The target is ModE, a DNA-binding transcriptional regulator from Bacillota.

Target sequence: MDHLRYHLTVRLYRQDKSFGPGPMRLLRGVEEGGSLHQAAEAMGMSYSKAWTLLRKLEKEWGFTLLDRQPGGPKGGGSVLTPEGRDLLERYEAMCAQVEQAAQKAFAQYFQ

Starting binder: DERALRRRIWEAMSRADPDEEEVLALVRRFRAYSRKARKDLADELEMDFGGELFQAAETGSMSAAERRRFARLLRRAARILRPR

Backbone model:
């Protein structure tokens, strides 16, 4: 039974568009590297696609997540808005708490 | 309607072991909608579930075979959706 595993994903919805692993990785990449272009490329996604998808998410969620840096370097300099950073950090904290609970429950019921 | 079908596709893809026939049947029904709606959904699925695949690889929560199977399903679903 050494191969028993579980998989867990958190997605937050207001209506149709989720904030989940994809948007989280893009925003975390921008926070750490200052470039949506580089964050998108790390995920195998074009910059224009990543930008368009995040803007649609912003529209549904009611606040901006990302701004361009004026005069940014080649590769599309970007920064998180205060609202984007707040969402990112809360999402990550929620995911950490959920994973901890899941690991405990998994050990209790399946070991 | 479009929103309901979009939601059904997301739910089907989110199952622990997605049923490929179910997912593709729903995706084919979505082809009745506009080129923009289909392109948008394909892009959104690839972003979110692509992110999930990276997460699964990092945590080891899915085997390589499971990740390849899911990636193939995602690629097929997106291909059916996208305008030619």
């Amino acid at each position: 039974m050494d191969h028993l595993r579980y998989h867990l994903t958190v997605r937050l919805y207001r209506q149709d568009k989720s904030f989940g692993p994809g948007p989280m990785r893009l925003l975390r990449g921008v926070e750490e590297g200052g470039s949506l272009h580089q964050a998108a490329e790390a995920m195998g996604m074009s910059y224009s696609k990543a930008w368009t998808l995040l803007r649609k998410l912003e529209k549904e969620w009611g606040f901006t997540l990302l701004d361009r840096q004026p005069g940014g370097p080649k590769g599309g300099g970007s920064v998180l808005t205060p609202e984007g950073r707040d969402l990112l950090e809360r999402y990550e904290a929620m995911c950490a708490q959920v994973e901890q609970a899941a690991q405990k429950a998994f050990a209790q019921y399946f070991q | 309607d479009e929103r309901a079908l979009r939601r059904r596709i997301w739910e089907a893809m989110s199952r622990a072991d997605p049923d490929e026939e179910e997912v593709l049947a729903l995706v084919r029904r979505f082809r009745a909608y506009s080129r923009k709606a289909r392109k948008d959904l394909a892009d959104e699925l690839e972003m979110d579930f692509g992110g999930e695949l990276f997460q699964a690889a990092e945590t080891g929560s899915m085997s390589a075979a499971e990740r390849r199977r899911f990636a193939r399903l995602l690629r097929r679903a997106a291909r059916i959706l996208r305008p030619r």

Every structure and change in binding here comes from computation, not measurement.

## Gly60Trp

The binder's Gly60 sits in a loop, just brushing the target's Arg5. Is Gly60Trp predicted to improve binding, or is it a liability?

It's a serious liability. The mutant finds no reliable placement on the target, perhaps because the loop needs glycine's small size or backbone freedom. We carry forward only improvements, so the starting binder remains our parent sequence.

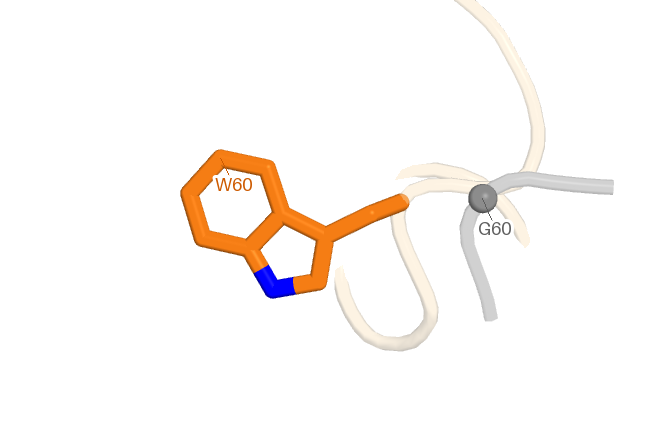
Gly60Trp, with the old residue gray and the new orange; target residues, blue in other close-ups, are too distant to appear. Each close-up shows one of several predicted models, with close polar atoms joined by dashes; the text goes by what most predictions agree on, which may be fewer bonds.

## Lys36Trp

On the binder's third helix, Lys36 lies near another positive charge, the target's Lys56. Which way does Lys36Trp shift predicted affinity?

Neither way; it is about unchanged. Tryptophan makes no lasting contact, while binder Asp40 gains a salt bridge to target Lys17. The neighboring lysines apparently cost little, and Lys36 stays.

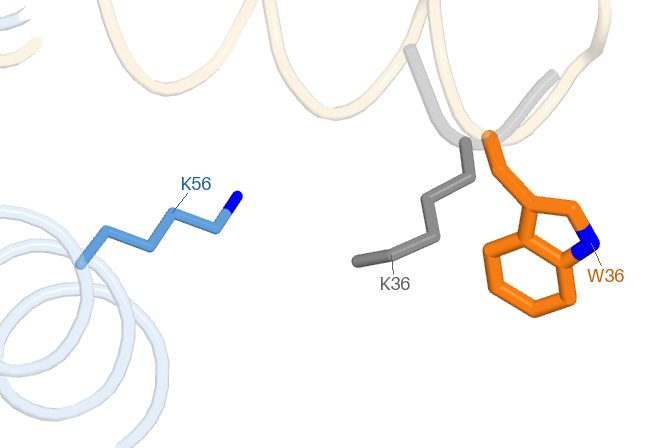
Lys36Trp beside the target's Lys56.

## Met47Tyr

Say we engineer Met47Tyr into the third helix, where methionine nestles against the target's Gly22, Pro23, Leu26, Met45 and Leu53. Gain, loss, or no real change?

A predicted loss, with no dependable bound arrangement. This patch is nonpolar, so burying tyrosine's hydroxyl there may be costly.

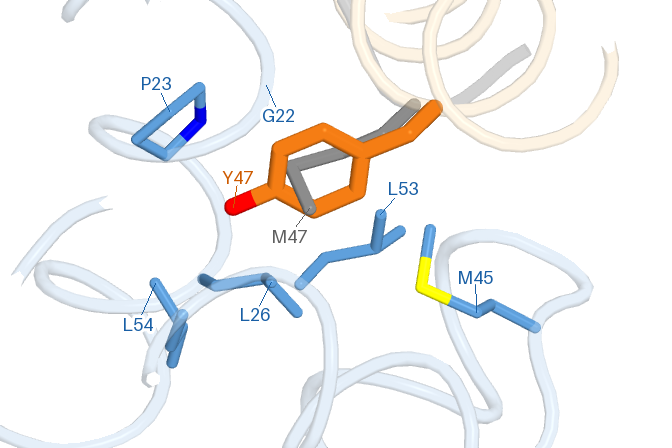
Met47Tyr among target residues including Pro23, Leu26, Met45 and Leu53.

## Phe49Pro and Ser63Gly

The binder's Phe49, in the third helix, rests against target Arg11, and its loop residue Ser63 grazes target Arg5. Is a mutant with Phe49Pro and Ser63Gly expected to bind worse than the parent sequence?

Yes, far worse, and its placement is uncertain. Proline lacks the backbone hydrogen that a helix uses for bonding, making it a natural suspect, but we cannot separate the two swaps.

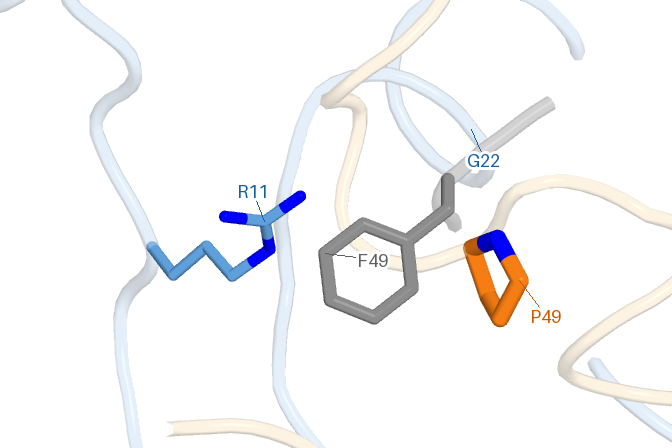
Phe49Pro overlaid on the parent's pose, with target Arg11 and Gly22.

## Glu52Tyr

Glu52, on the binder's third helix, lies against target His7 and Thr9, hydrogen bonds to both, and forms a salt bridge with target Arg11. Does Glu52Tyr help modelled binding, or hurt it?

It hurts. No convincing complex emerges, plausibly because a bulky, neutral ring cannot reproduce the carboxylate's polar network.

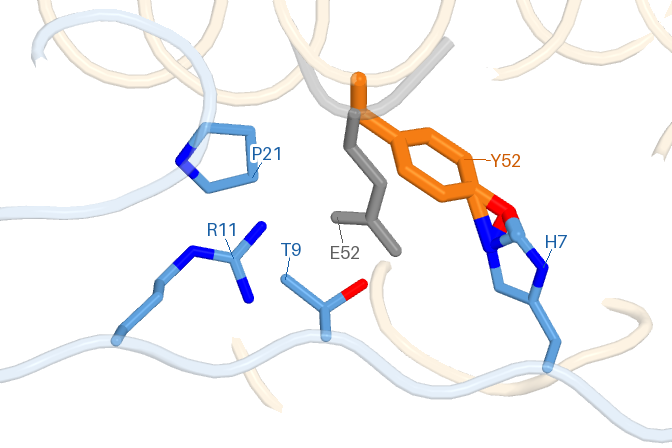
Glu52Tyr with target His7, Thr9, Arg11 and Pro21.

## Glu58Trp

Farther along that helix, Glu58 forms a salt bridge with the target's Arg25. In which direction should Glu58Trp move affinity?

Downward, by prediction. The binder's position becomes unclear, and losing arginine's oppositely charged partner is a likely cause.

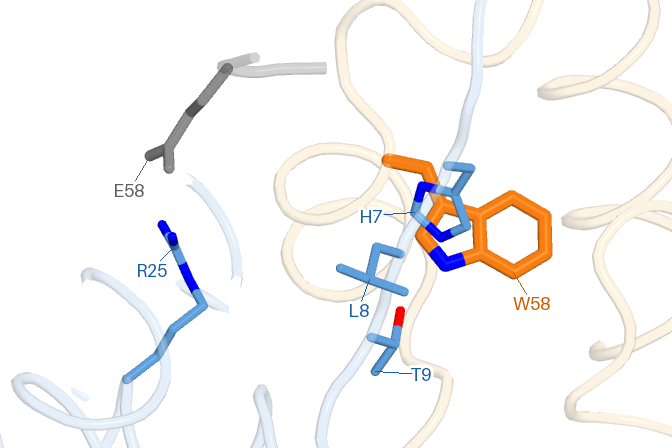
Glu58Trp superimposed on the parent's pose, near target His7, Leu8, Thr9 and Arg25.

## Met47Phe

Return to the binder's Met47, in the target's nonpolar patch around Pro23, Leu26 and Leu53. Suppose we make Met47Phe. Do we gain binding, lose it, or see no real change?

We get a large predicted gain. Phenylalanine keeps methionine's contacts and also reaches target Met43. Elsewhere, binder Trp10 settles against target Tyr13, and binder Asp43 leaves target Leu53. The ring probably fills the patch more fully, which suggests tyrosine's trouble is its hydroxyl. This mutant becomes the parent sequence.

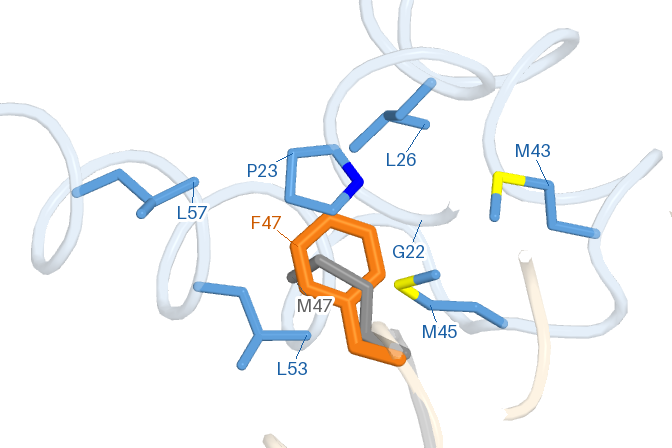
Met47Phe among target residues including Pro23, Leu26, Met43, Met45 and Leu53.

## Glu44Lys

In this parent, third-helix Glu44 forms salt bridges with the target's Lys17 and Lys56. Is the Glu44Lys mutant a worse binder?

Yes, it is predicted to be much worse, with no trustworthy docking arrangement. Placing a positive charge between these lysines presumably turns attraction into repulsion.

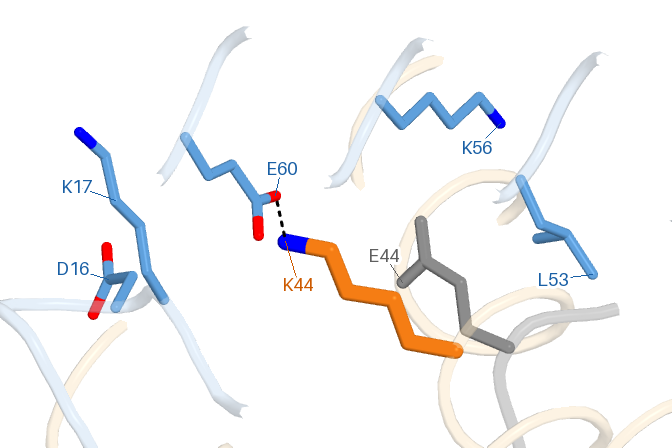
Glu44Lys with nearby target residues, including Lys17 and Lys56.

## Glu58Ile and Arg82Met

The binder's Glu58 pairs with target Arg25, while Arg82, on its fourth helix, sits near the like-charged target Lys49. Do Glu58Ile and Arg82Met together improve binding, or are they a liability?

They're a predicted liability. Neither new residue keeps a steady hold on the target, and binder Phe54 loses target Met43, although binder Arg7 gains a salt bridge to target Asp16. Losing the Arg25 bridge may outweigh any relief from repulsion.

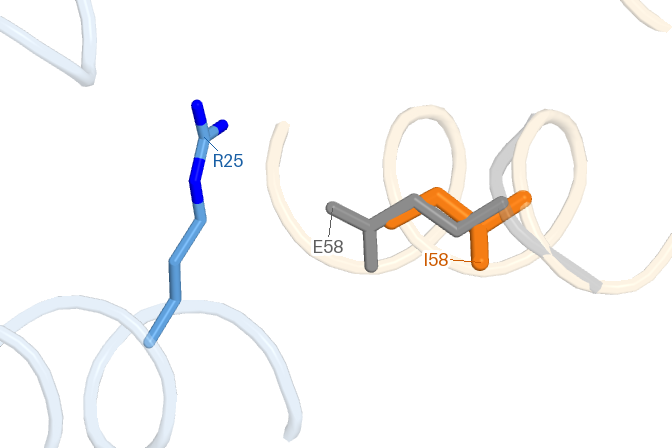
Glu58Ile beside the target's Arg25.

## Asp48Glu and Pro83Arg

Third-helix Asp48 forms a salt bridge with target Arg11 and a hydrogen bond with target Ser18. Pro83, in the binder's tail, has no regular target partner. Which way do Asp48Glu and Pro83Arg shift affinity?

Upward; predicted affinity rises. Glu48 keeps both bonds and reaches target Gly20, hydrogen bonding to its backbone, while Arg83 makes no lasting contact. Binder Trp10 trades a hydrogen bond with target Tyr13 for one with Ser18 and leans on target Lys17, and binder Arg7 pairs with target Asp16. Glutamate's reach is a plausible explanation, though the swap is not isolated. Both swaps enter the parent sequence.

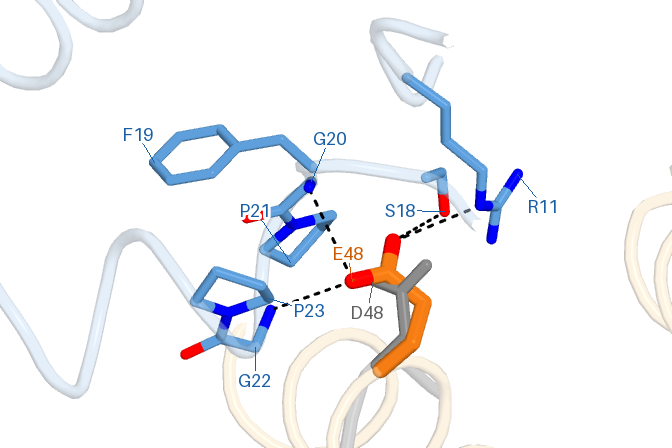
Asp48Glu with target Arg11 and the stretch from Ser18 to Pro23.

## Arg3Glu

Say we put Arg3Glu into the binder's first helix, where arginine hydrogen bonds to target Gln15 and forms a salt bridge with target Asp16. Gain, loss, or no real change in computed binding?

Loss. Both bonds disappear, and Glu3 faces the negative charge of Asp16, which likely repels it. The binder's Trp10 and Glu48 also lose their hydrogen bonds to target Ser18.

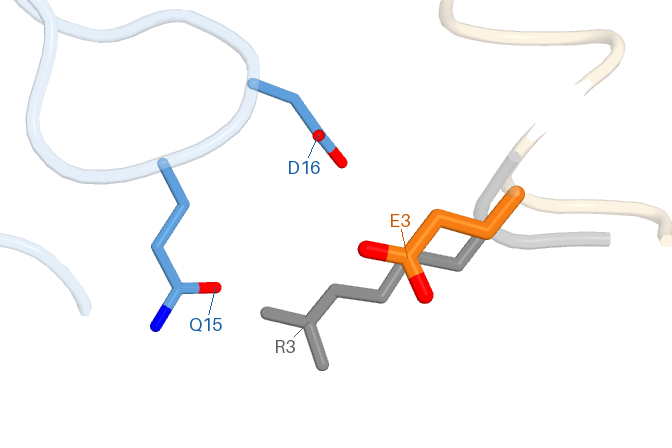
Arg3Glu beside target Gln15 and Asp16.

## Phe47Met

The binder's Phe47 touches the target's Gly22, Pro23, Leu26, Met43, Met45 and Leu53. Is the Phe47Met mutant predicted to bind worse than the current parent?

Yes, far worse. Methionine misses Leu26 and Met43, and binder Trp10's contacts rearrange. The reversal supports the idea that this patch rewards the fuller packing of a phenyl ring.

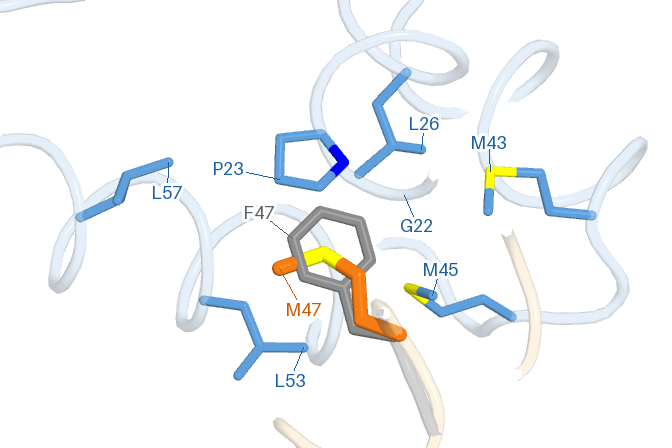
Phe47Met among target residues including Leu26, Met43, Met45 and Leu53.

## Glu52Leu

Binder Glu52 still bonds to the target's His7, Thr9 and Arg11, and now lies against its Pro21. Is Glu52Leu an improvement or a liability?

A major liability in the prediction, leaving no well-defined complex. Leucine offers a nonpolar surface, but its side chain forms neither hydrogen bonds nor salt bridges, which this position appears to need.

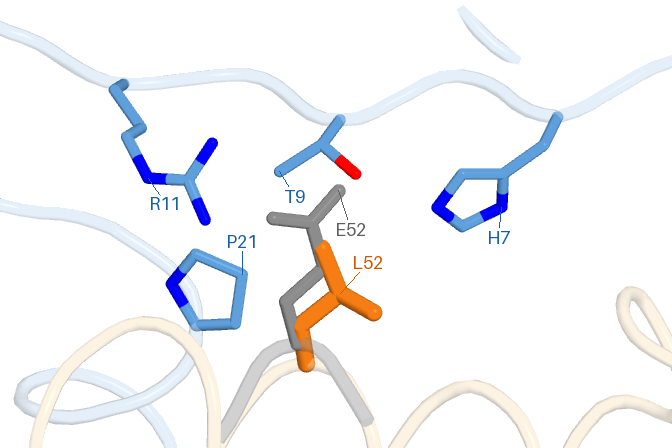
Glu52Leu with target His7, Thr9, Arg11 and Pro21.

## Gly60Trp in the current parent

The binder now carries three swaps, and its loop residue Gly60 still only grazes target Arg5. Where does Gly60Trp send affinity in this background?

Predicted affinity drops sharply, again without a reliable placement. So faint a contact cannot explain the loss; the loop's own shape may be what suffers.

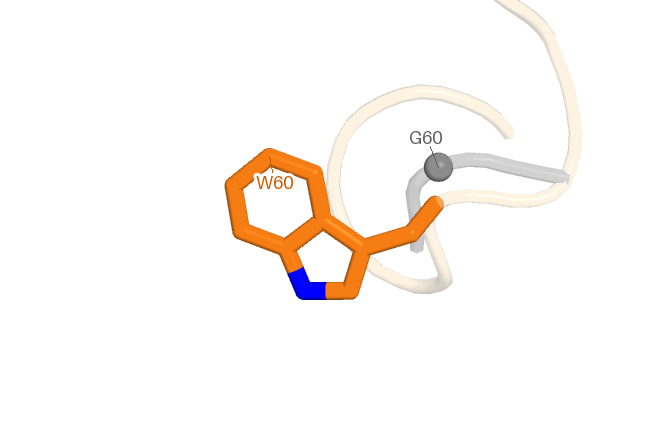
Gly60Trp, with no target residue near enough to draw.

## Glu52Gln

Suppose we engineer Glu52Gln into the binder, keeping the shape but removing the charge of the residue that bonds to target His7, Thr9 and Arg11. Gain, loss, or little difference?

A loss of predicted binding. Gln52 still touches target Pro21, but the Arg11 salt bridge becomes a hydrogen bond, and its bonds to His7 and Thr9 vanish. Binder Ser61 now meets His7 through its backbone instead. Alongside the tyrosine and leucine results, this points to the carboxylate itself.

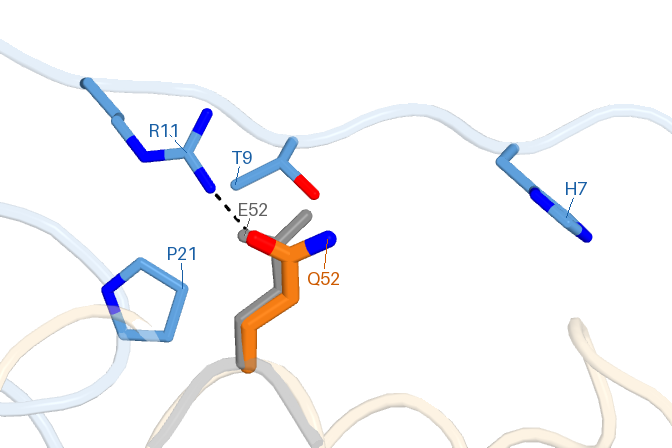
Glu52Gln with target His7, Thr9, Arg11 and Pro21.

## Glu58Phe and Glu66Tyr

The binder's Glu58 and fourth-helix Glu66 form salt bridges with target Arg25 and Arg5, respectively. Should a mutant with Glu58Phe and Glu66Tyr bind worse than the parent sequence?

Yes, modelled binding is far worse. Phe58 only skims Arg25, and Tyr66 finds no stable partner. Binder Gln55 shifts from target Pro21 to hydrogen bond with Arg25, apparently too little to replace the lost charge pairs. Each swap's share of the damage is unknown.

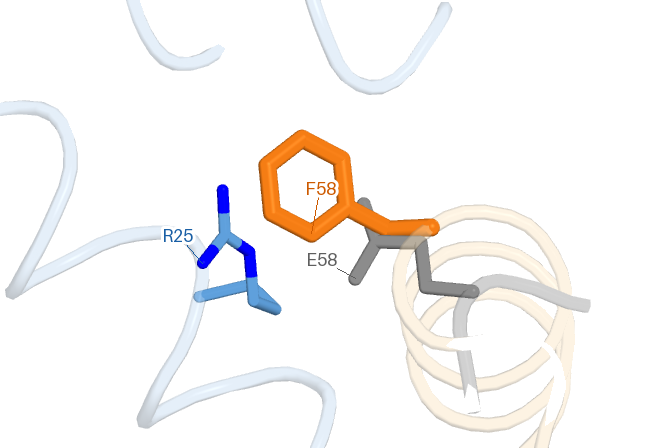
Glu58Phe beside the target's Arg25.

## Glu48Asp and Ser63Lys

Binder Glu48 bonds to the target's Arg11, Ser18 and Gly20, while Ser63, in the binder's loop, lightly touches target Arg5. Do Glu48Asp and Ser63Lys help predicted binding, or hinder it?

They hinder it. Asp48 keeps Arg11 and Ser18 but falls short of Gly20, and Lys63 presses a positive charge against Arg5. Binder Trp10 also loses its contact with target Lys17 and its hydrogen bond to Ser18. Either swap, or both, could be responsible.

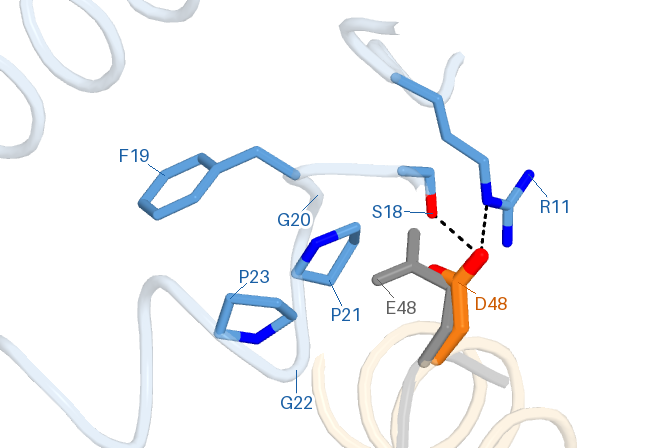
Glu48Asp with target residues including Arg11, Ser18 and Gly20.

## Asp43Glu

On the binder's third helix, Asp43 lies against target Lys49 in a salt bridge. Which direction do you expect affinity to take with Asp43Glu?

Steeply downward, according to the prediction. Yet Glu43 keeps the same contacts with Lys49. Binder Trp10 leaves target Lys17 and Ser18 and hydrogen bonds to target Tyr13, but the contacts do not clearly explain so large a drop.

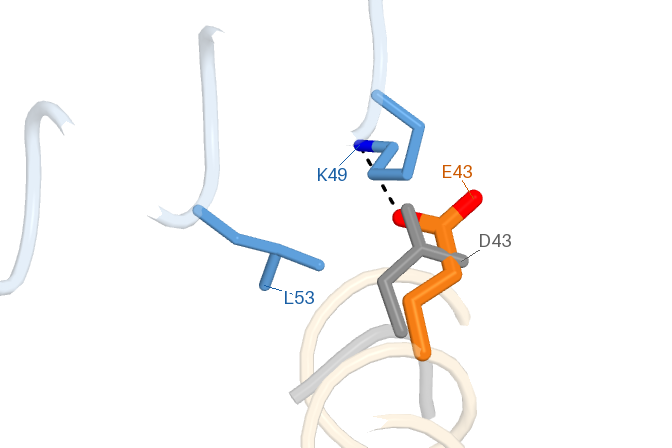
Asp43Glu beside target Lys49 and Leu53.

## Phe54Gln

Say we introduce Phe54Gln on the third helix, where the ring rests against the target's Arg25 and Met43. Gain, loss, or no real change?

A predicted gain, and we keep the swap. Gln54 stays against Arg25 and hydrogen bonds both to it and to the backbone of Met43. An amide seems to satisfy polar groups that the ring can only cover.

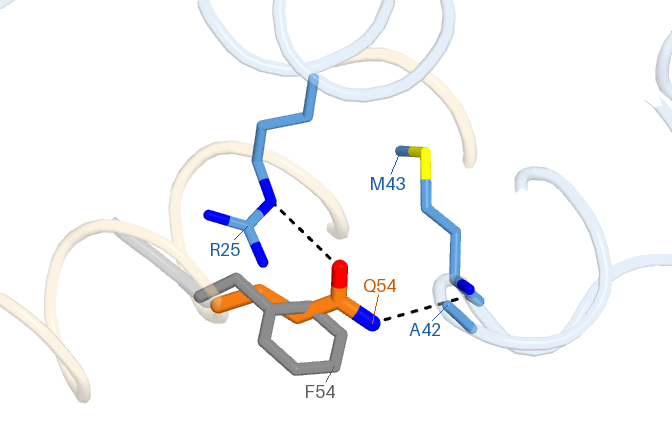
Phe54Gln with target Arg25, Ala42 and Met43.

## What the predictions favor

The best design combines Met47Phe, Asp48Glu, Phe54Gln and Pro83Arg. Its interface is modelled with confidence, and it is predicted to bind far better than the starting binder.

Final binder: DERALRRRIWEAMSRADPDEEEVLALVRRFRAYSRKARKDLADELEFEFGGELQQAAETGSMSAAERRRFARLLRRAARILRRR

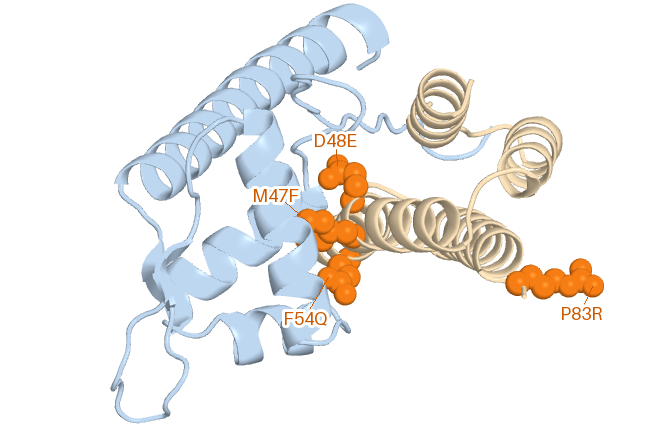
The whole final complex, with the target pale blue, the binder pale orange and the changed side chains as orange spheres.

So what does ModE want? The predictions favor a binder whose third helix sets a nonpolar anchor among polar partners. Phenylalanine at 47 suits the target patch around Leu26, Met43 and Met45 better than methionine or tyrosine does. At 54, hydrogen-bonding glutamine is preferred to phenylalanine.

Around that anchor, they favor complementary charges: binder Glu52 for target Arg11, Glu44 for target Lys56, Glu58 for target Arg25, and first-helix Arg3 for target Asp16. The binder's Glu48 and Glu66 also look useful, though the evidence comes only from paired swaps.

They disfavor reversing or removing those charges, lengthening the binder's Asp43, putting tryptophan in place of its Gly60 and, probably, placing proline within the binding helix.